User: The target is a dehydrogenase from Simiduia: MSQPTTYLQHHIALINELISVAEKLLAMNTLREPQQEALYEQLQQLAKADADEDFYVLGQSILVKIVAAWPQLTPNISRDLFWFFGGDCLQYMPDEEIANYQALDEARHVADSADQPFDIATEKAKIFGLH

The starting antibody Fv is: VH: EVQLVESGGGLVQPGGSLRLSCAASGFSLSLYNVSWVRQAPGKGLEWVSVIYLKEPNLYADSVKGRFTISRHNSKNTLYLQMNSLRAEDTAVYYCARLYRNQHVWGQGTTVTVSS VL: DIVMTQSPSFLSASVGDRVTITCRASQGFYSIFAWYQQKPGKAPKLLIYADTTLQSGVPSRFSGSGSGTEFTLTISSLQPEDFATYYCQQSNGYSPRTFGQGTKLEIK

Structure prediction before any mutation:
């Protein structure tokens, strides 16, 4: 078993997956969409940024604007990213989903405090009741 | 069905205290960011304070150190404790859930600070 | 704090006119803008969110535009029911939401 992916690494990977989908959508589009092209460039810069305070402000702003202005990309935004960036992204999350992510954060905090490994995928399946 | 209802407004002398309440129904207060916004007579809207899910509570500079936002999850109620009140705090105070495009405002409660 | 400046503060116009209200933030390339309408004795009503997106149920004569620190609300053909005060509002998702000082629109 490889070393666990960190919480930050997990979300950077999800950003890069979103970038890949955005590239495909732009390549398939016969019309120039300047706002969508600008959002794509901002996503690329987000994936390269240091994870400081501005990173989270930028990330939540990008995602909110994608939901508003880029409907073809929106379904490909991981729900983990909405919770991770927080801020105005939380407006897109139903109450049950917010409660599930709050429980996941508590489980991660408990594991971290006990110096125990935290497998995001396993704990999500358990807490979210994926059937 | 989603509602916010403010109460606790009234007339108070400068330097006095009041506690505003905002009862939420139709949703769990613990799952949303919720704000206090005020409007002085004949003036514009002024954000006062917010209680966040994931972030520290924040206050407008004009009220820092004097006002405290809090909530009681089992009562599904938001509070604004206002101390050291000044004439410029006179306003209609709204609680508001301003996230998601389903914005919810209360009817407002009036605070008058006058000697 | 981000200072929000609306222009004009007061506007008088006739039914059928095209009116434009501008809002400028002192900073905030990451900010997300909204526009509200408030009629006397009523709580504010959301018109535009996420910079340019029209809220459901709002007439299509309302539109938002802009980028960076300057945003504009346009009413393409003013109606009698559009008499109100209009506020812009910004958020970066983390710091306090701030409102512009308002624009009172009177219809001649």

Where do they meet?

Expert: The site is mostly helical. VL faces target Val57 to Lys65, while VH covers Trp83, Leu90, Gln91, Asp95 and Ile98. Both reach Asp88. Numbering is sequential along each chain, and residues without a VH or VL label belong to the target. Every structure, gain, loss and neutral result here is computed, not measured.

User: What does VH L53T + VL Y30K + VL G93S do?

Expert: VH Leu53 rests against Leu90 and Ile98. VL Tyr30 lies on Val57 and Leu58, its backbone hydrogen-bonded to Ser61, and VL Gly93 grazes Gln60, Gly87 and Asp88. This candidate is predicted to impair binding, so the starting design remains the reference, our best so far. No reliable pose emerges, though losing hydrophobic packing is a plausible cause.

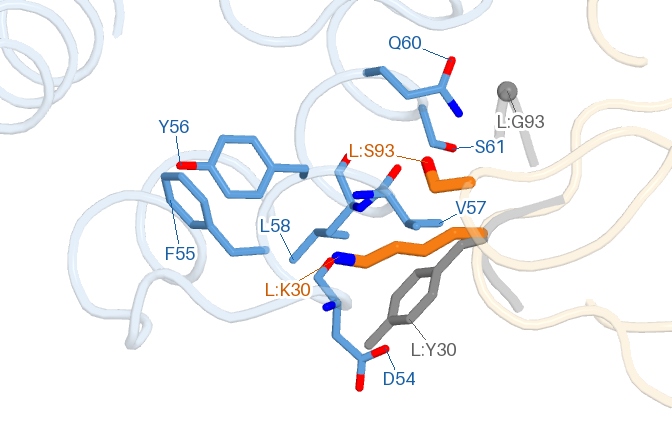
VL Y30K + VL G93S, laid onto the earlier pose near Val57, Leu58 and Ser61, with old side chains gray, new ones orange and target residues blue. Only one of the repeated predictions is pictured each time, with dashes for its possible hydrogen bonds; the text goes by what most predictions agree on, which may be fewer bonds.

User: And VH R100K + VL F29L + VL D51I?

Expert: VH Arg100 packs against and hydrogen-bonds to Gln91, VL Phe29 has no stable contact, and VL Asp51 forms a salt bridge with Lys65. Predicted binding is impaired. The new arrangement is uncertain, but isoleucine cannot pair with the charge on Lys65, which may contribute.

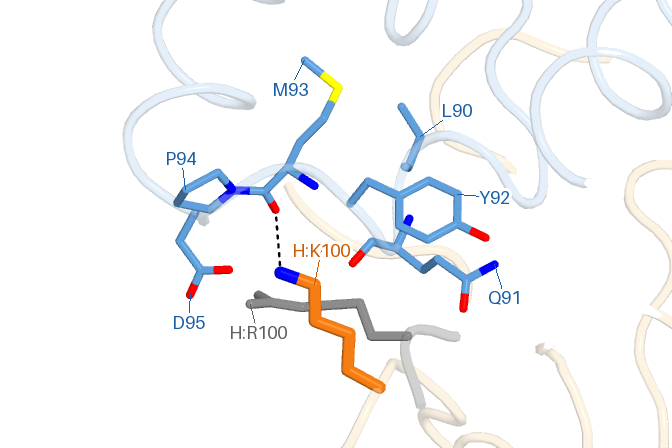
VH R100K beside Leu90, Gln91 and Tyr92.

User: How about VH S28D + VH Y32W + VL I32L?

Expert: VH Ser28 brushes Asp95, VH Tyr32 hydrogen-bonds to it, and VL Ile32 sits against Ser61 and Val64. The combination is predicted to impair binding. Without a dependable pose, repulsion between the new aspartate and Asp95 is only a guess.

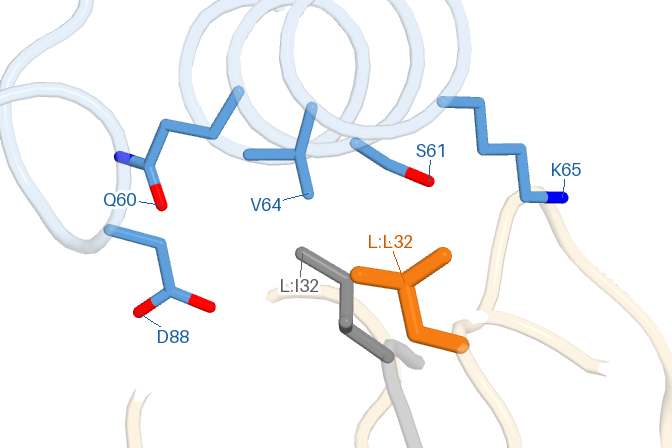
VL I32L near Ser61, Val64 and Lys65.

User: What happens with VH L29S + VH N101D + VL Y94R?

Expert: VH Leu29 makes no lasting contact, and VH Asn101 just reaches Gln91. VL Tyr94 lies against Tyr56 and Val57 and hydrogen-bonds to the Phe85 backbone. This candidate is predicted to improve binding and becomes the reference.

VL Arg94 meets Glu53 and Val57 and forms a salt bridge with Asp54, while neither new VH residue engages the target. A positive side chain probably suits this acidic edge, although the mutations' effects cannot be separated.

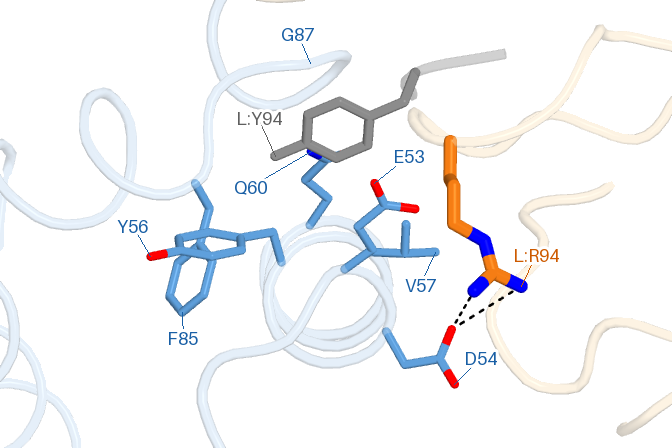
VL Y94R with Glu53, Asp54, Tyr56 and Val57.

User: What about VH K54I?

Expert: In the reference, VH Lys54 leans on Trp83 and hydrogen-bonds to the backbones of Trp83 and Phe84. Replacing it is predicted to impair binding severely. The candidate cannot be placed with confidence. Lysine's amino group can donate hydrogen bonds to backbone carbonyls, and isoleucine's side chain cannot, which likely matters here.

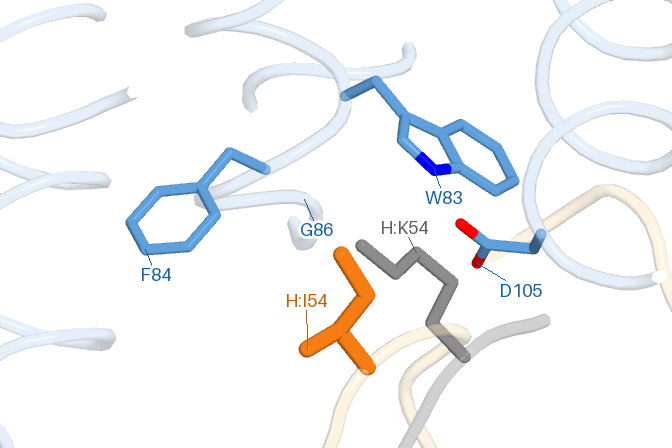
VH K54I near Trp83 and Phe84.

User: And VH L53F + VH Y99D + VL N92R?

Expert: VH Leu53 touches Trp83, Leu90 and Ile98, VH Tyr99 covers Leu90 and Gln91, and VL Asn92 meets Val57. A large impairment of binding is predicted, with no trustworthy pose. Phenylalanine may fit the leucine's space poorly, and aspartate gives up an aromatic surface, but neither is tested alone.

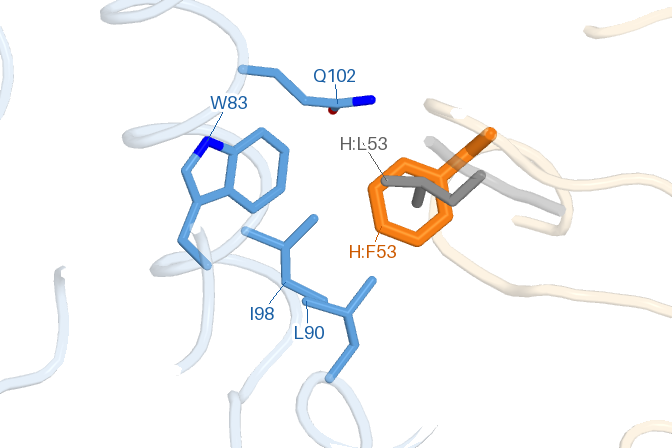
VH L53F among Trp83, Leu90, Ile98 and Gln102.

User: What does VH L31I do?

Expert: VH Leu31 packs against Asp95 and Ile98. The mutation is predicted to improve binding greatly and is carried into the reference.

VH Ile31 itself has no steady contact. Elsewhere, the VH Ser30 backbone bonds to Asp95 in place of VH Tyr32, VH Lys54 gains Leu90 but loses its Phe84 bond, VL Tyr49 reaches Ala68, and VH Arg100 leaves Tyr92. Isoleucine branches closer to the backbone and may reshape the loop, though these contacts do not clearly explain so large a gain.

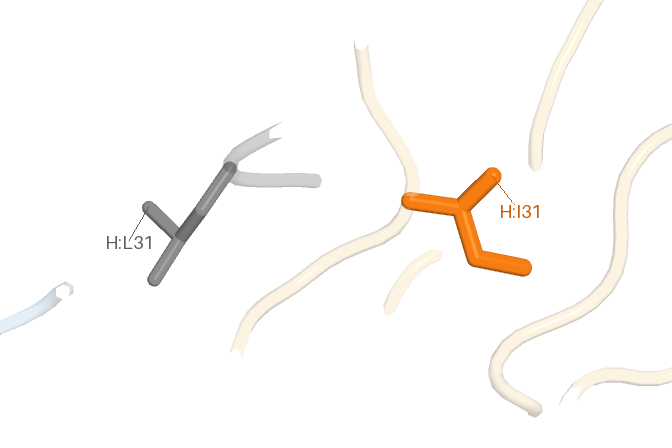
VH L31I, with the old binder laid onto the new pose and no target residue close enough to draw.

User: How does VH L53Y + VH E55L + VH D101L fare?

Expert: VH Leu53 contacts Trp83, Leu90 and Ile98, VH Glu55 hydrogen-bonds to the Gly87 backbone, and VH Asp101 skims Gln91. Together, the mutations are predicted to impair binding sharply.

The pose shifts. VH Tyr53 keeps only Trp83, VH Leu55 hardly reaches Gly87, and VH Leu101 meets Tyr92. Bonding to Asp95 passes from VH Ser30 to VH Ser29, and VH Lys54 leaves Leu90. The lost hydrophobic packing and Gly87 bond probably outweigh the additions.

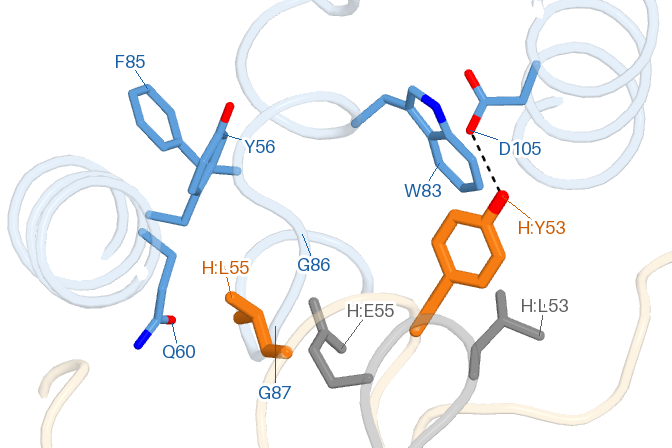
VH L53Y + VH E55L near Trp83, Gly86 and Gly87.

User: What of VH K54Y + VH Y99F + VL Y49F?

Expert: VH Lys54 bonds to the Trp83 backbone and lies against Trp83 and Leu90. VH Tyr99 rests on Gln91, and the framework residue VL Tyr49 on Ala68. Predicted binding is heavily impaired, and the pose is unresolved. Losing the lysine is a reasonable suspect, given VH K54I, but the missing tyrosine hydroxyls could matter too.

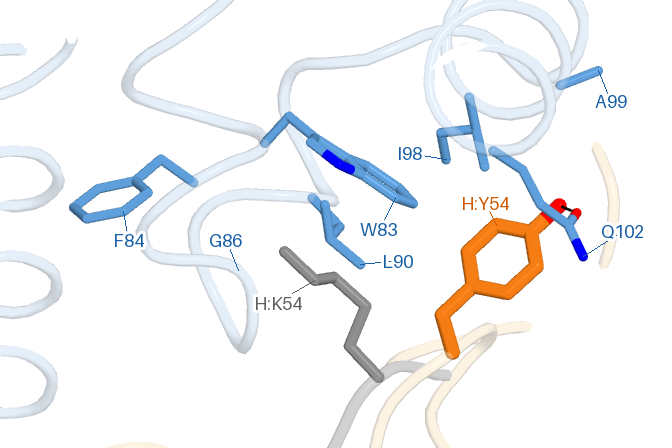
VH K54Y beside Trp83, Phe84 and Leu90.

User: And VH Q102K?

Expert: VH Gln102, in CDR-H3, has no persistent target contact. Changing it is predicted to impair binding. The lysine makes none either, yet VH Ser30 loses its bond to Asp95 and VH Leu53 comes off Ile98, suggesting an indirect effect on how the loops sit.

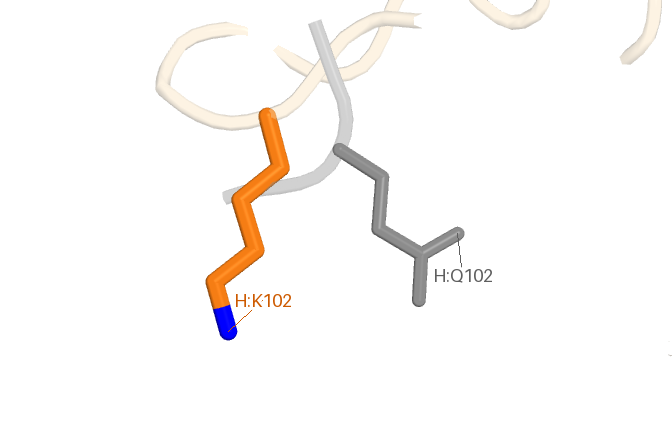
VH Q102K, with no target residue near enough to show.

User: What happens with VH E55Q + VH R100Q + VL R97M?

Expert: VH Glu55 bonds to the Gly87 backbone, VH Arg100 bonds through its own backbone to Gln91, and VL Arg97 forms a salt bridge with Asp88. This set is predicted to improve binding, making it the new reference.

VH Gln55 preserves the Gly87 bond. VH Gln100 keeps the Gln91 bond, packs against Val64 and hydrogen-bonds to Asp88, from which VL Met97 is disengaged. VH Lys54 regains Phe84 and releases Leu90. A neutral amide may serve Asp88 well enough to replace the salt bridge, but credit belongs to the whole set.

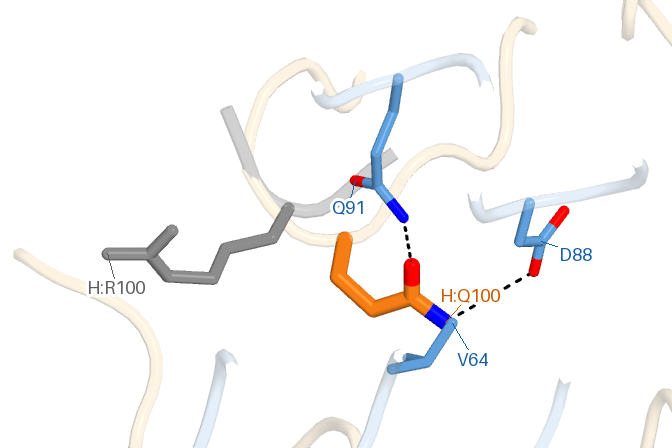
VH R100Q with Val64, Asp88 and Gln91.

User: How about VH Y32F + VH Q102K + VL F29I?

Expert: VH Tyr32 now lacks a steady contact, VH Gln102 grazes Gln91, and VL Phe29 brushes Asp54. Predicted binding is essentially unchanged, so the reference stays.

VH Phe32 settles against Leu90 and Ile98, while the other new residues make no stable contact. VH Leu53 adds packing with Trp83 and VH Gln100 with Gln91, but VH Lys54 loses its Phe84 bond. Gains and losses may cancel.

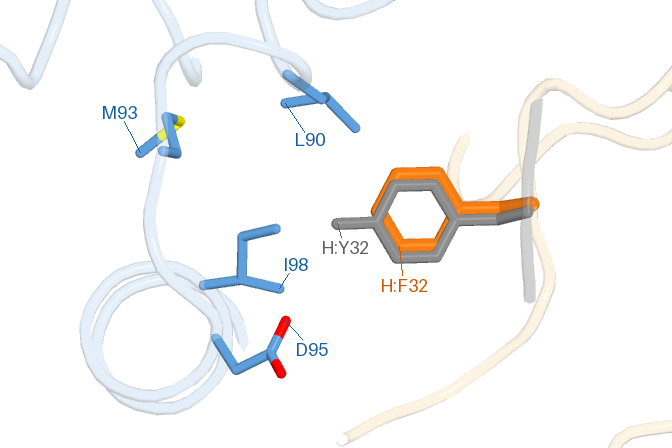
VH Y32F near Leu90, Asp95 and Ile98.

User: And VH S28T?

Expert: VH Ser28 only skims Asp95. The predicted effect on binding is neutral, and the mutation is not kept. VH Thr28 has no lasting contact, although VH Leu53 picks up Trp83. A conservative change at the rim probably disturbs little.

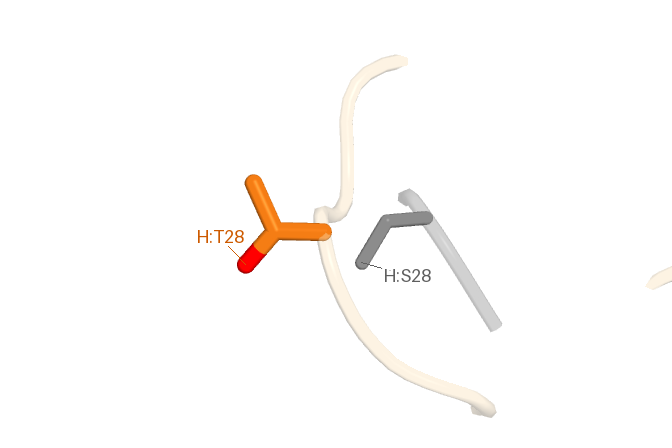
VH S28T, with the old binder overlaid on the new pose and no target residue within drawing range.

User: What does VH L53Y do alone?

Expert: VH Leu53 sits against Leu90 and Ile98. Tyrosine here is predicted to impair binding greatly.

It packs against Trp83 and target Gln102 instead, hydrogen-bonding to the latter. VH Ile31 reaches Ile98, VH Asn33 switches its bond from Gly87 to Asp88, and VH Lys54 loses its bonds to Trp83 and Phe84. The ring seems too bulky for the leucine's place, and its new hydrogen bond apparently cannot repay the disruption next door.

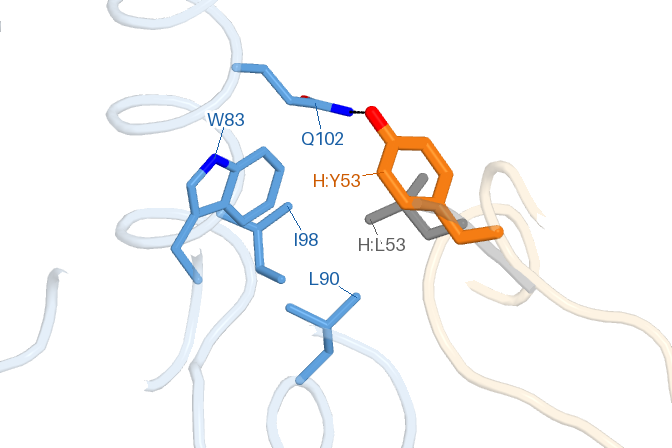
VH L53Y among Trp83, Leu90, Ile98 and Gln102.

User: And VH Y32F alone?

Expert: VH Tyr32 has no stable partner in the reference. Removing its hydroxyl leaves predicted binding about level, and the reference stands. Again VH Phe32 meets Leu90 and Ile98, VH Leu53 gains Trp83, and VH Lys54 loses its Phe84 bond. Extra hydrophobic contact appears to be traded for a polar one.

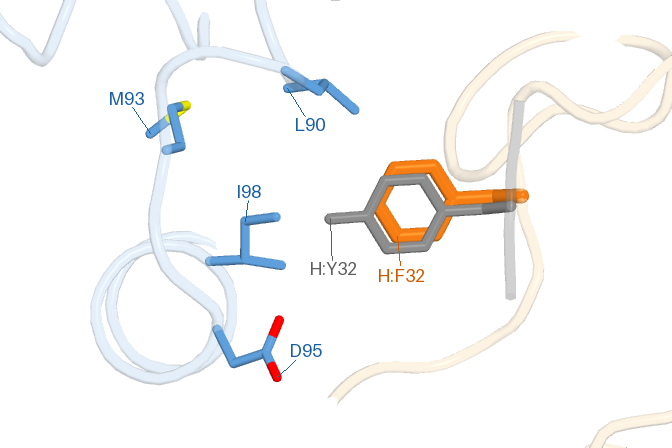
VH Y32F beside Leu90, Met93 and Ile98.

User: What about VH S29G + VL Y30K + VL T52V?

Expert: VH Ser29 lightly touches Asp95. VL Tyr30 covers Val57 and Leu58, with its backbone bonded to Ser61, and VL Thr52 hydrogen-bonds to Gln35. Binding is predicted to stay much the same, so none of these is adopted.

The VH Gly29 backbone bonds to Asp95. VL Lys30 retains Leu58 and Ser61 and forms a salt bridge with Asp54, while VL Arg94 gains Tyr56. These additions may offset the Gln35 bond that VL Val52 cannot make.

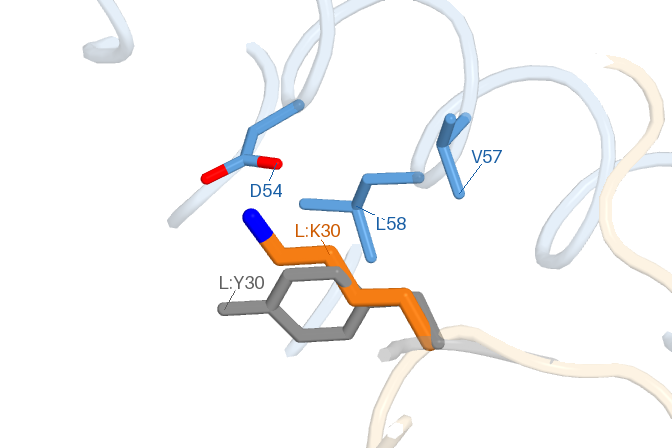
VL Y30K with Asp54, Val57 and Leu58.

User: How does VH Y32L + VL Y30L + VL N92D fare?

Expert: VH Tyr32 has no firm contact, VL Tyr30 engages Val57, Leu58 and Ser61, and VL Asn92 rests on Val57. The candidate is predicted to impair binding severely.

VH Leu32 scarcely reaches Ile98. VL Leu30 packs against Asp54, Val57 and Leu58 but loses the Ser61 bond, while VL Asp92 keeps Val57 and bonds through its backbone to Gln60. VH Lys54 gains Leu90 and VL Arg94 gains Tyr56, but the bonds from VH Lys54 to Phe84 and VH Gln55 to Gly87 disappear. Lost hydrogen bonds, or added negative charge facing an acidic site, could be responsible.

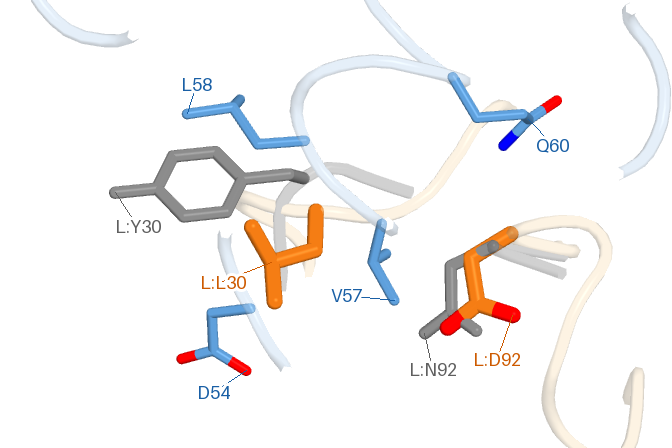
VL Y30L + VL N92D near Asp54, Val57, Leu58 and Gln60.

User: Which design comes out best?

Expert: The one carrying VH L29S + L31I + E55Q + R100Q + N101D and VL Y94R + R97M. Its interface is modelled with confidence, and the combined mutations are predicted to improve binding greatly over the start.

Its sequence is: VH: EVQLVESGGGLVQPGGSLRLSCAASGFSSSIYNVSWVRQAPGKGLEWVSVIYLKQPNLYADSVKGRFTISRHNSKNTLYLQMNSLRAEDTAVYYCARLYQDQHVWGQGTTVTVSS VL: DIVMTQSPSFLSASVGDRVTITCRASQGFYSIFAWYQQKPGKAPKLLIYADTTLQSGVPSRFSGSGSGTEFTLTISSLQPEDFATYYCQQSNGRSPMTFGQGTKLEIK

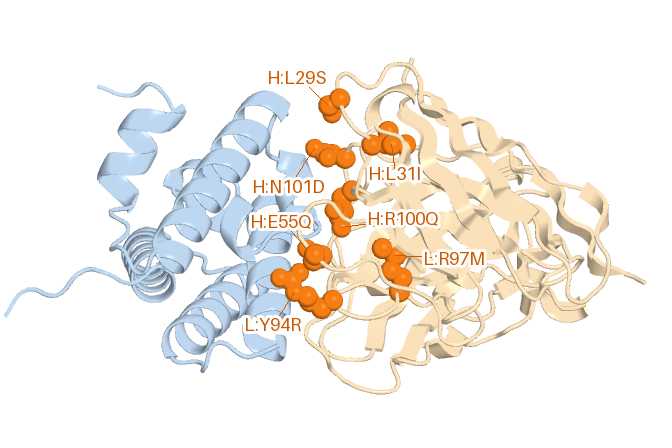
The whole final complex, with the target pale blue, the binder pale orange and side chains that differ from the start as orange spheres.

User: So what does this target want from a binder?

Expert: In VH, the predictions favor leucine at 53 against Leu90 and Ile98, and lysine at 54 for the Trp83 and Phe84 backbone. They also favor polar partners for the stretch between: VH Asn33 and VH Gln55 for Gly87, and VH Gln100 for Asp88, with VH Tyr99 packed against Asp88 and Gln91. Isoleucine is preferred to leucine at VH 31, apparently for indirect reasons.

In VL, the favored arrangement covers Val57 with VL Tyr30, VL Asn92 and VL Arg94, keeps the backbone bond to Ser61, and sets VL Ile32 against Val64. VL Asp51 supplies a negative charge for Lys65, while VL Tyr49 and VL Thr53 meet Ala68.

The predictions argue against aromatic rings at VH 53 and against replacing VH Lys54. More tentatively, they discourage new acidic side chains facing this aspartate-rich site, and extra packing bought at the cost of hydrogen bonds to the target's backbone.